# Reshaping a minibinder for a Thermobacillus glyoxalase-family protein

The target is a glyoxalase/fosfomycin resistance/dioxygenase domain-containing protein from Thermobacillus: MPKASPFVAVDDCKEALERYRAAFGGEVRVLMEQAGRVMQAELHLGDTMIHLADAVMAKPAVRGDQVKVMVEFDSEEALRRAYESLSADGQVLVPAHDTNFGAVLASVTDWSGTGWILKYVRT

The starting binder has 70 residues: GKGPREAFLKALRKTLRQLSERQIYIAYIPVAQAITAFMRENKGPEDQEEARRLLQGVQDVVKEVFEERQ

In silico complex, binder last:
């Protein structure tokens, strides 16, 4: 069975890792560092992870907005914390809101241009 | 208005009944995004109220479909 993971190119990988860890938590694993600059890393969110690379090394040809990373949270508090962090210097497409069908949902584009869908389903 | 909103919600209900719970969560996001974008572009109080009622209607349809499956 094939597996897929997001690969995100950012201008400052060290800063992005700090911001994403503050937003989501998780464990950072630096894969490549050069002269104190993080060139490649992984942010591990339990059994899943996000690859990050410095744009100098993995310069994207085009930044599109048709692909978004969906993150499922274990609590509303965790979702709203991530929402506040990601939306601070970004664009809110769907405000974080409690629906009447048992979920809290949001959609944002953060400062790096990365799109996120944030989901928490009440148990 | 009543006519177009009710027609949209009726079609939505039919579609959502064919989807899994996971697919319904995914399908909801672009609908909510379109309504939110409309509210951003149309600041009049009548437009704001219509958009809020439409979003509530969409949530009611999702809730109805989920409850049918319990």
């Amino acid at each position: 069975m094939p597996k897929a993971s997001p690969f995100v190119a950012v201008d400052d990988c060290k800063e992005a890792l700090e911001r994403y860890r503050a937003a989501f938590g998780g464990e950072v694993r630096v894969l490549m560092e050069q002269a104190g600059r993080v060139m490649q890393a992984e942010l591990h969110l339990g059994d899943t992870m996000i690859h990050l690379a410095d744009a100098v090394m993995a310069k994207p040809a085009v930044r599109g907005d048709q692909v978004k990373v969906m993150v499922e949270f274990d609590s509303e508090e965790a979702l709203r914390r991530a929402y506040e962090s990601l939306s601070a210097d970004g664009q809110v497409l769907v405000p974080a809101h409690d629906t009447n069908f048992g979920a809290v949902l949001a959609s944002v584009t953060d400062w790096s241009g990365t799109g996120w869908i944030l989901k928490y389903v009440r148990t | 208005g009543k006519g177009p909103r009710e027609a949209f919600l009726k079609a939505l209900r039919k579609t959502l009944r064919q989807l899994s719970e996971r697919q319904i969560y995914i399908a909801y996001i672009p609908v909510a995004q379109a309504i939110t974008a409309f509210m951003r572009e149309n600041k009049g109080p009548e437009d704001q109220e219509e958009a809020r009622r439409l979003l509530q209607g969409v949530q009611d349809v999702v809730k109805e479909v989920f409850e049918e499956r319990q």

The site is a largely nonpolar strand surface, including the target's L93, V94, A103, L105, I117 and V121, with a loop carrying N100 and F101. The binder's second helix lies on the strands through Y25, Y28, I29, A32, Q33 and R40. Its third helix meets the loop through Q59, D60, V62, K63 and F66.

All structures and binding outcomes here are computed rather than measured. Each mutant is made from, and compared with, the current lead, the best design so far.

## T36F

With T36F, is the binder predicted to hold the target more firmly? Yes, more firmly.

On the second helix, the binder's threonine only grazes the target's L93, V94 and P95. Phenylalanine rests against V94 and P95, and the binder's R40 gains a hydrogen bond to the target's L93 backbone. The larger ring probably covers a nonpolar patch that threonine leaves exposed. This mutant becomes the current lead.

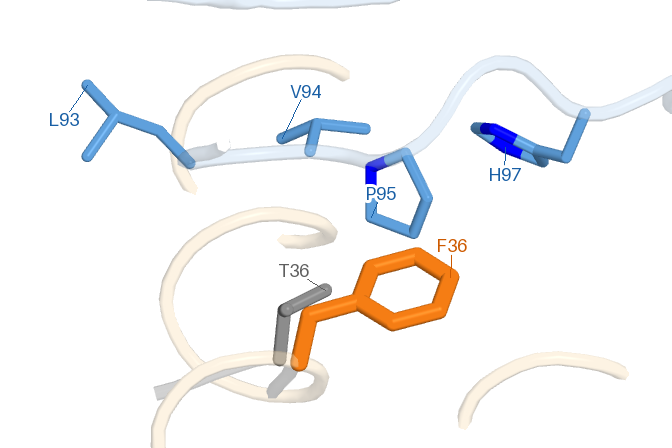
T36F is shown with the old side chain in gray, the new one in orange and the target's L93, V94, P95 and H97 in blue. Each close-up shows one of several predicted models, with close polar atoms joined by dashes; only those that persist from model to model count as bonds in the text.

## A11E

Is the A11E mutant predicted to be a stronger binder than the current lead, or a weaker one? Neither; it comes out about equal.

This first-helix position makes no lasting target contact as alanine or glutamate, so the added charge has no evident partner. The current lead stays.

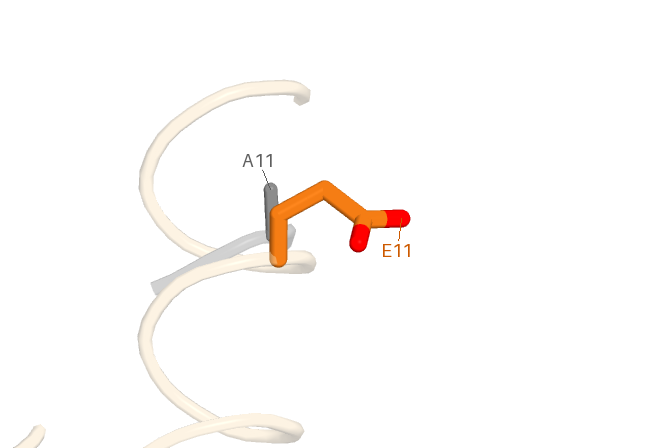
A11E is shown, with no target residue close enough to draw.

## I29G

Is the prediction for I29G better, worse or a tie? Worse.

The binder's I29, on the second helix, fits against the target's L105 and I117. Glycine merely brushes the target's V94. Removing the side chain probably leaves a gap over the nonpolar strands, and glycine may also loosen the helix. The mutation is dropped.

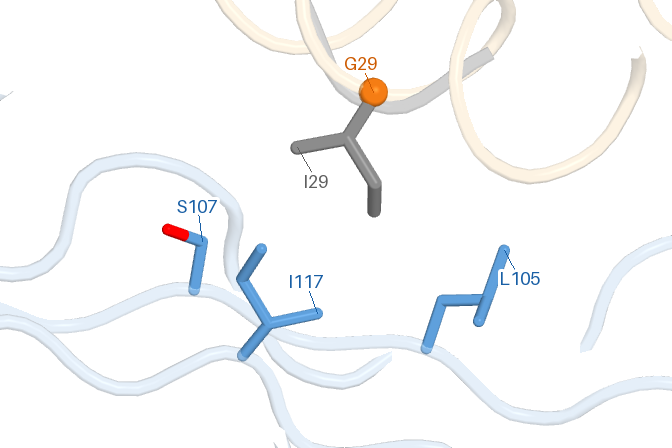
I29G is shown near the target's L105, S107 and I117.

## A32R, Q59E and F66Y

Do A32R, Q59E and F66Y together send predicted binding up, down or nowhere? Far down.

In the current lead, A32 sits against the target's V94. Q59 and F66 both touch the target's F101, and Q59 also meets T99 and hydrogen-bonds to the N100 backbone. The mutant has no reliably modelled placement, so its contacts cannot be read. Arginine may be too bulky for alanine's spot, but no mutation can be singled out. None is kept.

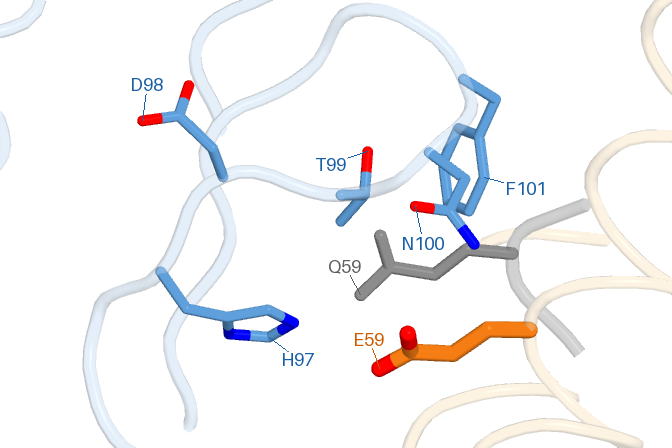
Q59E is shown beside the target's H97, D98, T99, N100 and F101.

## Q33E

Would Q33E give the binder a firmer predicted hold? Yes, a firmer one.

In the current lead, this second-helix glutamine hydrogen-bonds to the target's K68 and touches L93 and V94. Glutamate keeps the V94 contact, forms a salt bridge with K68, and both touches and hydrogen-bonds to the target's S107. A similarly sized side chain with a negative charge appears to suit the lysine and hydroxyl better. This mutant becomes the current lead, carrying T36F and Q33E.

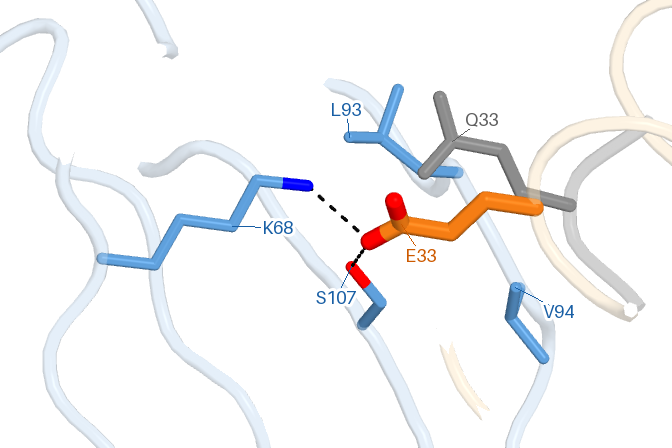
Q33E is shown with the target's K68, L93, V94 and S107.

## Y28F, E33M and F66L

Do Y28F, E33M and F66L make a stronger or a weaker binder in the prediction? A much weaker one.

Without its hydroxyl, binder residue 28 loses its hydrogen bond and packing with the target's H97, though it still meets T99, F101 and L105. M33 touches the target's K68 and V94 but forms neither the salt bridge nor the bond to S107. L66 stays on the target's F101, which the binder's K63 now also reaches. The binder's A32 leaves V94, and R40 loses its bond to the V92 backbone. Lost polar pairings are a plausible cause, though their shares are unknown. The current lead stays.

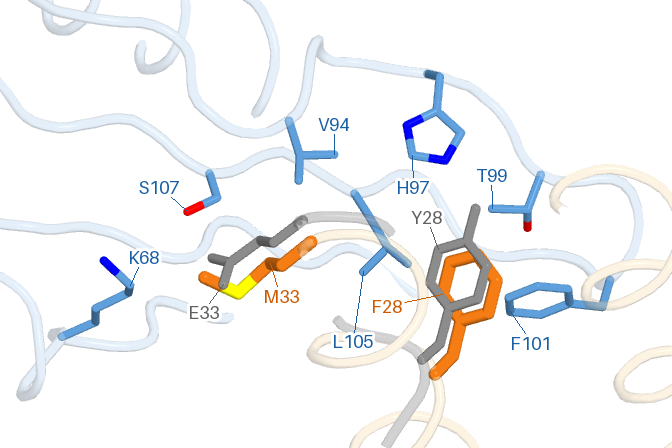
Y28F and E33M are shown among the target's K68, V94, H97, T99, F101, L105 and S107.

## Y28S, A32V and R40H

Better, worse or tied: how is the mutant with Y28S, A32V and R40H predicted to fare? Far worse.

These mutations replace the second helix's ring beside the target's H97, its small side chain on V94, and its hydrogen bonds to the V92 and L93 backbone. No dependable binding arrangement emerges. Serine and histidine may fall short of the old partners while valine crowds its spot, but this is conjecture. All are discarded.

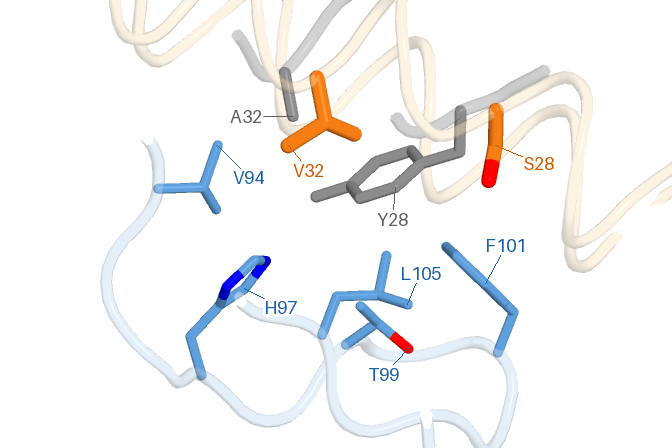
Y28S and A32V are shown with the target's V94, H97, T99, F101 and L105.

## R22E

Does R22E move predicted binding up or down, or leave it flat? Flat.

The binder's R22, early in the second helix, has no persistent target contact. Glutamate forms a salt bridge with the target's K119 but also comes close to its negatively charged E72. Attraction and repulsion may cancel, so a new salt bridge has to be judged along with its neighbors. The mutation is not kept.

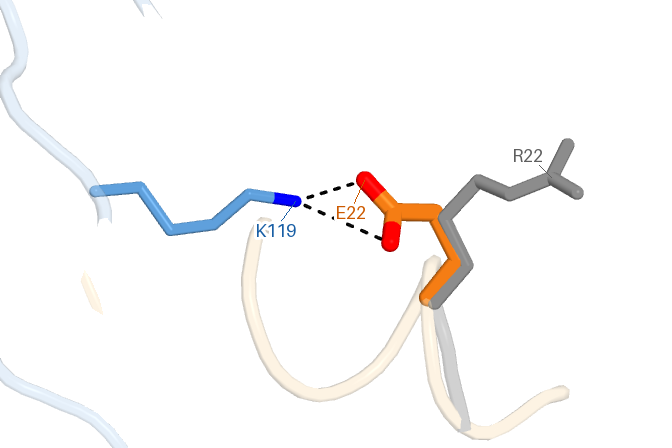
R22E is shown beside the target's K119.

## E33M, F36Y and Q59M

With E33M, F36Y and Q59M, is the binder expected to grip more firmly? No, much less firmly.

The binder's M33 again gives up the salt bridge to the target's K68 and the bond to S107. Y36 covers V94 and P95 as phenylalanine does. M59 keeps touching the target's T99 and F101 but loses the N100 backbone bond. The binder's I29 also parts from L105, and R40 from the V92 backbone. Nonpolar contact seems a poor substitute for the polar bonds, although the mutations are not separated. The current lead stays.

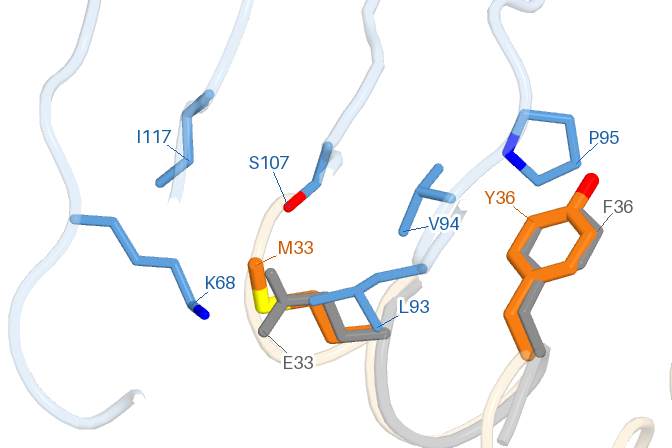
E33M and F36Y are shown with the target's K68, L93, V94, P95, S107 and I117.

## Q59M, D60R and F66L

Is the mutant with Q59M, D60R and F66L modelled as a stronger or a weaker binder? A weaker one.

All these mutations lie on the third helix. M59 and L66 still touch the target's F101, but M59 cannot hydrogen-bond to the N100 backbone as glutamine does. The binder's D60 also bonds to N100, whereas R60 hardly reaches it. Losing these bonds to the target's loop may explain the decline. None of the mutations is kept.

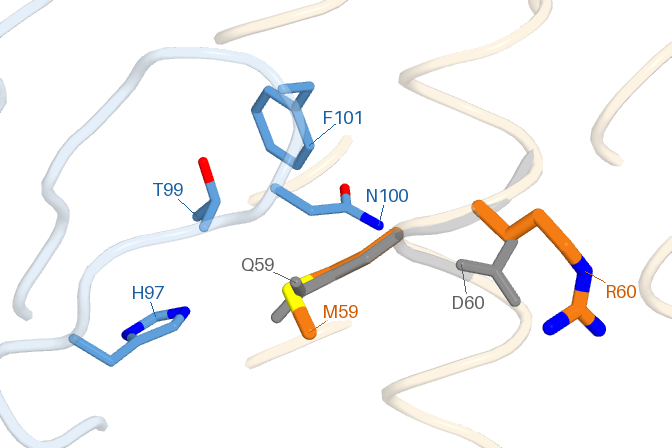
Q59M and D60R are shown near the target's H97, T99, N100 and F101.

## A11E, P30Q and R69N

Do A11E, P30Q and R69N earn a prediction of better, worse or tied? Better.

These positions, one on each helix, make no sustained target contact before or after. The binder's I29, however, trades the target's L105 for V94 and S107. Replacing the neighboring proline could relax the second helix, since proline interrupts helical hydrogen bonding. A11E alone makes little difference, but P30Q and R69N are not tested separately, and the contacts do not clearly explain the gain. All three join T36F and Q33E in the current lead.

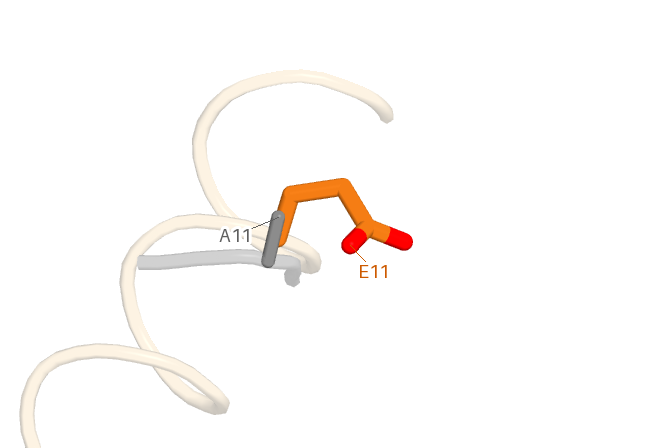
A11E is shown, with no target residue near enough to appear.

## Y25A, F36R and K63R

Up, down or flat: where does predicted binding go with Y25A, F36R and K63R? Sharply down.

The binder's Y25 spans the target's F101, A103, K119 and V121, while alanine just skims K119. R36 keeps the target's P95 but loses V94, and R63 meets N100 as lysine does. The binder also shifts on the target. Losing aromatic cover at both ends of the second helix's contact patch may unseat it. The current lead stays.

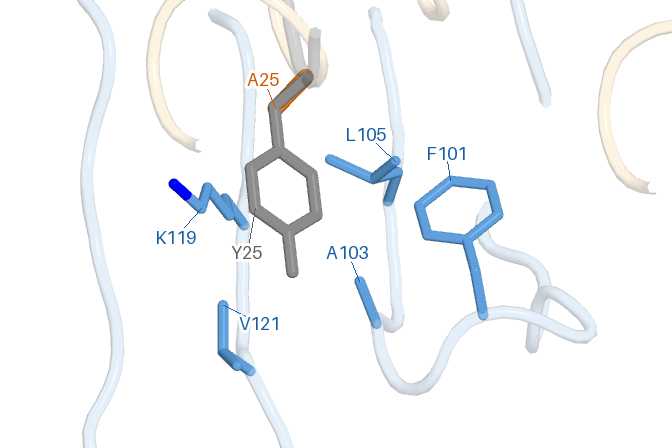
Y25A is shown facing the target's F101, A103, L105, K119 and V121.

## Y25M, I26L and Q59H

Would Y25M, I26L and Q59H tighten the modelled hold? No, they loosen it greatly.

The binder's M25 retains the target's A103 and V121 but misses F101 and K119. L26 settles against the target's M70, which isoleucine scarcely meets. H59 touches T99 and N100, losing both F101 and the backbone hydrogen bond. The added contact evidently does not make up for the rest, perhaps because the target's F101 is less enclosed. The mutant is set aside.

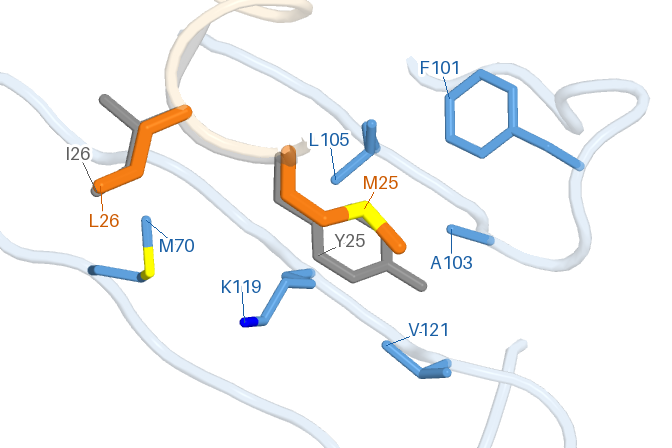
Y25M and I26L are shown with the target's M70, F101, A103, L105, K119 and V121.

## Y28H

Does Y28H make a stronger predicted binder, or a weaker one? A weaker one.

Like tyrosine, the binder's histidine hydrogen-bonds to the target's H97 and touches F101 and L105, but it no longer packs against H97 or T99. The hydrogen bond alone therefore seems insufficient, and tyrosine's larger ring probably fills the space better. Y28 stays.

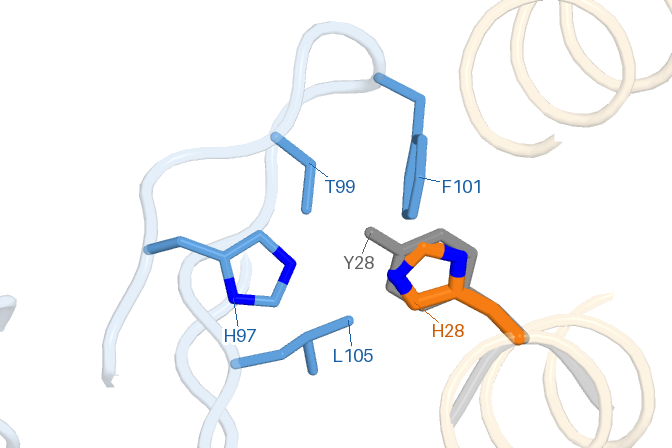
Y28H is shown among the target's H97, T99, F101 and L105.

## Y25A

On its own, is Y25A predicted to be better, worse or a tie? Worse.

The binder again loses its packing on the target's F101, A103, K119 and V121, leaving only a faint touch on K119. This isolates the value of the tyrosine side chain. The decline is smaller than with F36R and K63R added, suggesting that one or both contribute to that earlier loss. Y25 stays.

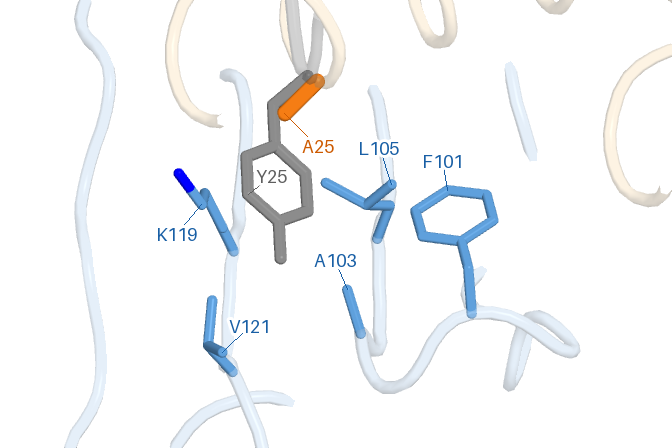
Y25A is shown with the target's F101, A103, L105, K119 and V121.

## Y25F, Y28A and F36W

With Y25F, Y28A and F36W, is predicted binding up, down or flat? Far down.

The binder's F25 and W36 keep the same target partners as the rings they replace. A28 loses the target's H97, T99 and L105 and only grazes F101. That makes Y28A the likeliest cause, in line with Y28H, although costs from the other mutations cannot be excluded. None is carried forward.

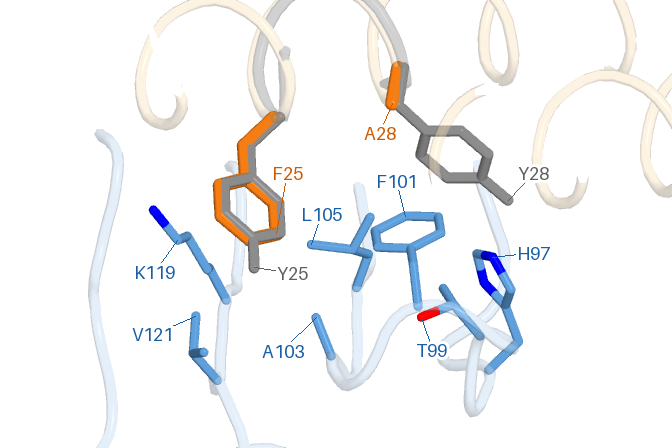
Y25F and Y28A are shown with the target's H97, T99, F101, A103, L105, K119 and V121.

## Q56M

With Q56M, is the binder predicted to hold on more firmly? No, about as firmly as before.

At this third-helix position, glutamine and methionine both just brush the target's N100. The more nonpolar side chain apparently finds nothing further to cover. The current lead stays.

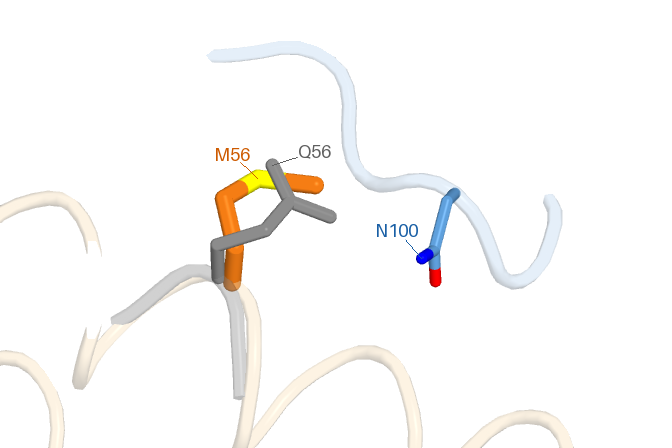
Q56M is shown near the target's N100.

## K63S

Is K63S expected to strengthen or weaken binding? Neither; the prediction is about the same.

The binder's K63 lies against the target's N100, while serine only lightly touches N100 and F101. This third-helix contact seems to contribute little. The mutation is not kept.

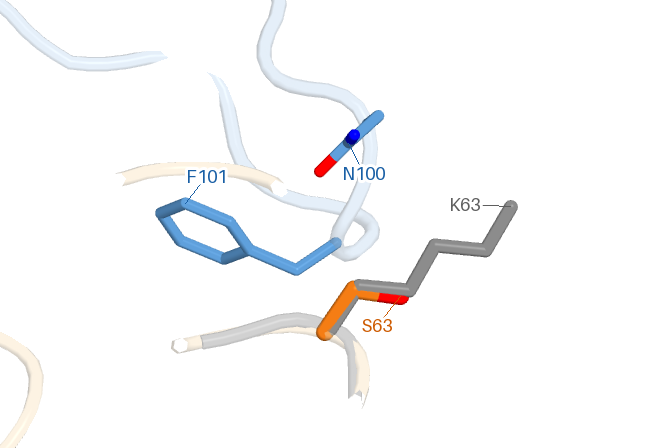
K63S is shown beside the target's N100 and F101.

## The final design and what the target favors

The best design carries A11E, P30Q, Q33E, T36F and R69N. It is predicted to bind far better than the start, with a confidently modelled interface.

Its sequence is: GKGPREAFLKELRKTLRQLSERQIYIAYIQVAEAIFAFMRENKGPEDQEEARRLLQGVQDVVKEVFEENQ

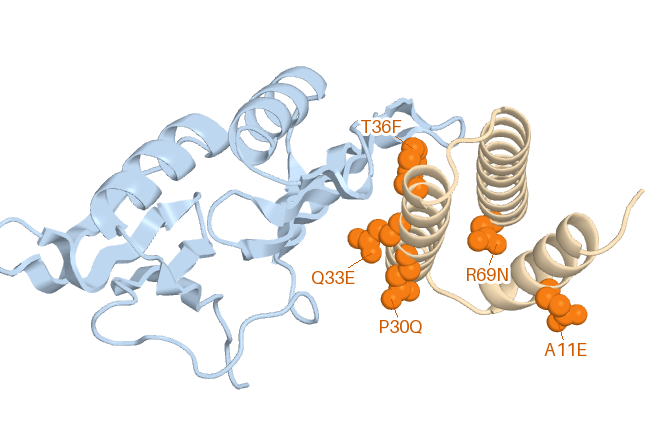
The final complex is shown with the target in pale blue, the binder in pale orange and the side chains that differ from the start as orange spheres.

The predictions favor large nonpolar and aromatic side chains along the binder's second helix: Y25 over the target's F101, A103, K119 and V121; Y28 filling the space beside H97 and bonding to it; I29 against I117 and neighboring strand residues; and F36 on V94 and P95. They also favor glutamate at binder position 33, paired with the target's K68 and S107.

Evidence from combined mutations is less direct, but supports keeping the binder's A32 small, R40 bonded to the target's V92 and L93 backbone, and Q59 and D60 bonded to N100. The binder's V62 and F66 flank the target's F101, though neither is tested alone. Binder positions 11, 22, 56 and 63 tolerate the single mutations tried.

Above all, the predictions argue against shrinking binder residues 25, 28 or 29. More tentatively, they discourage trading the polar bonds at 33 and 59 for nonpolar contact alone.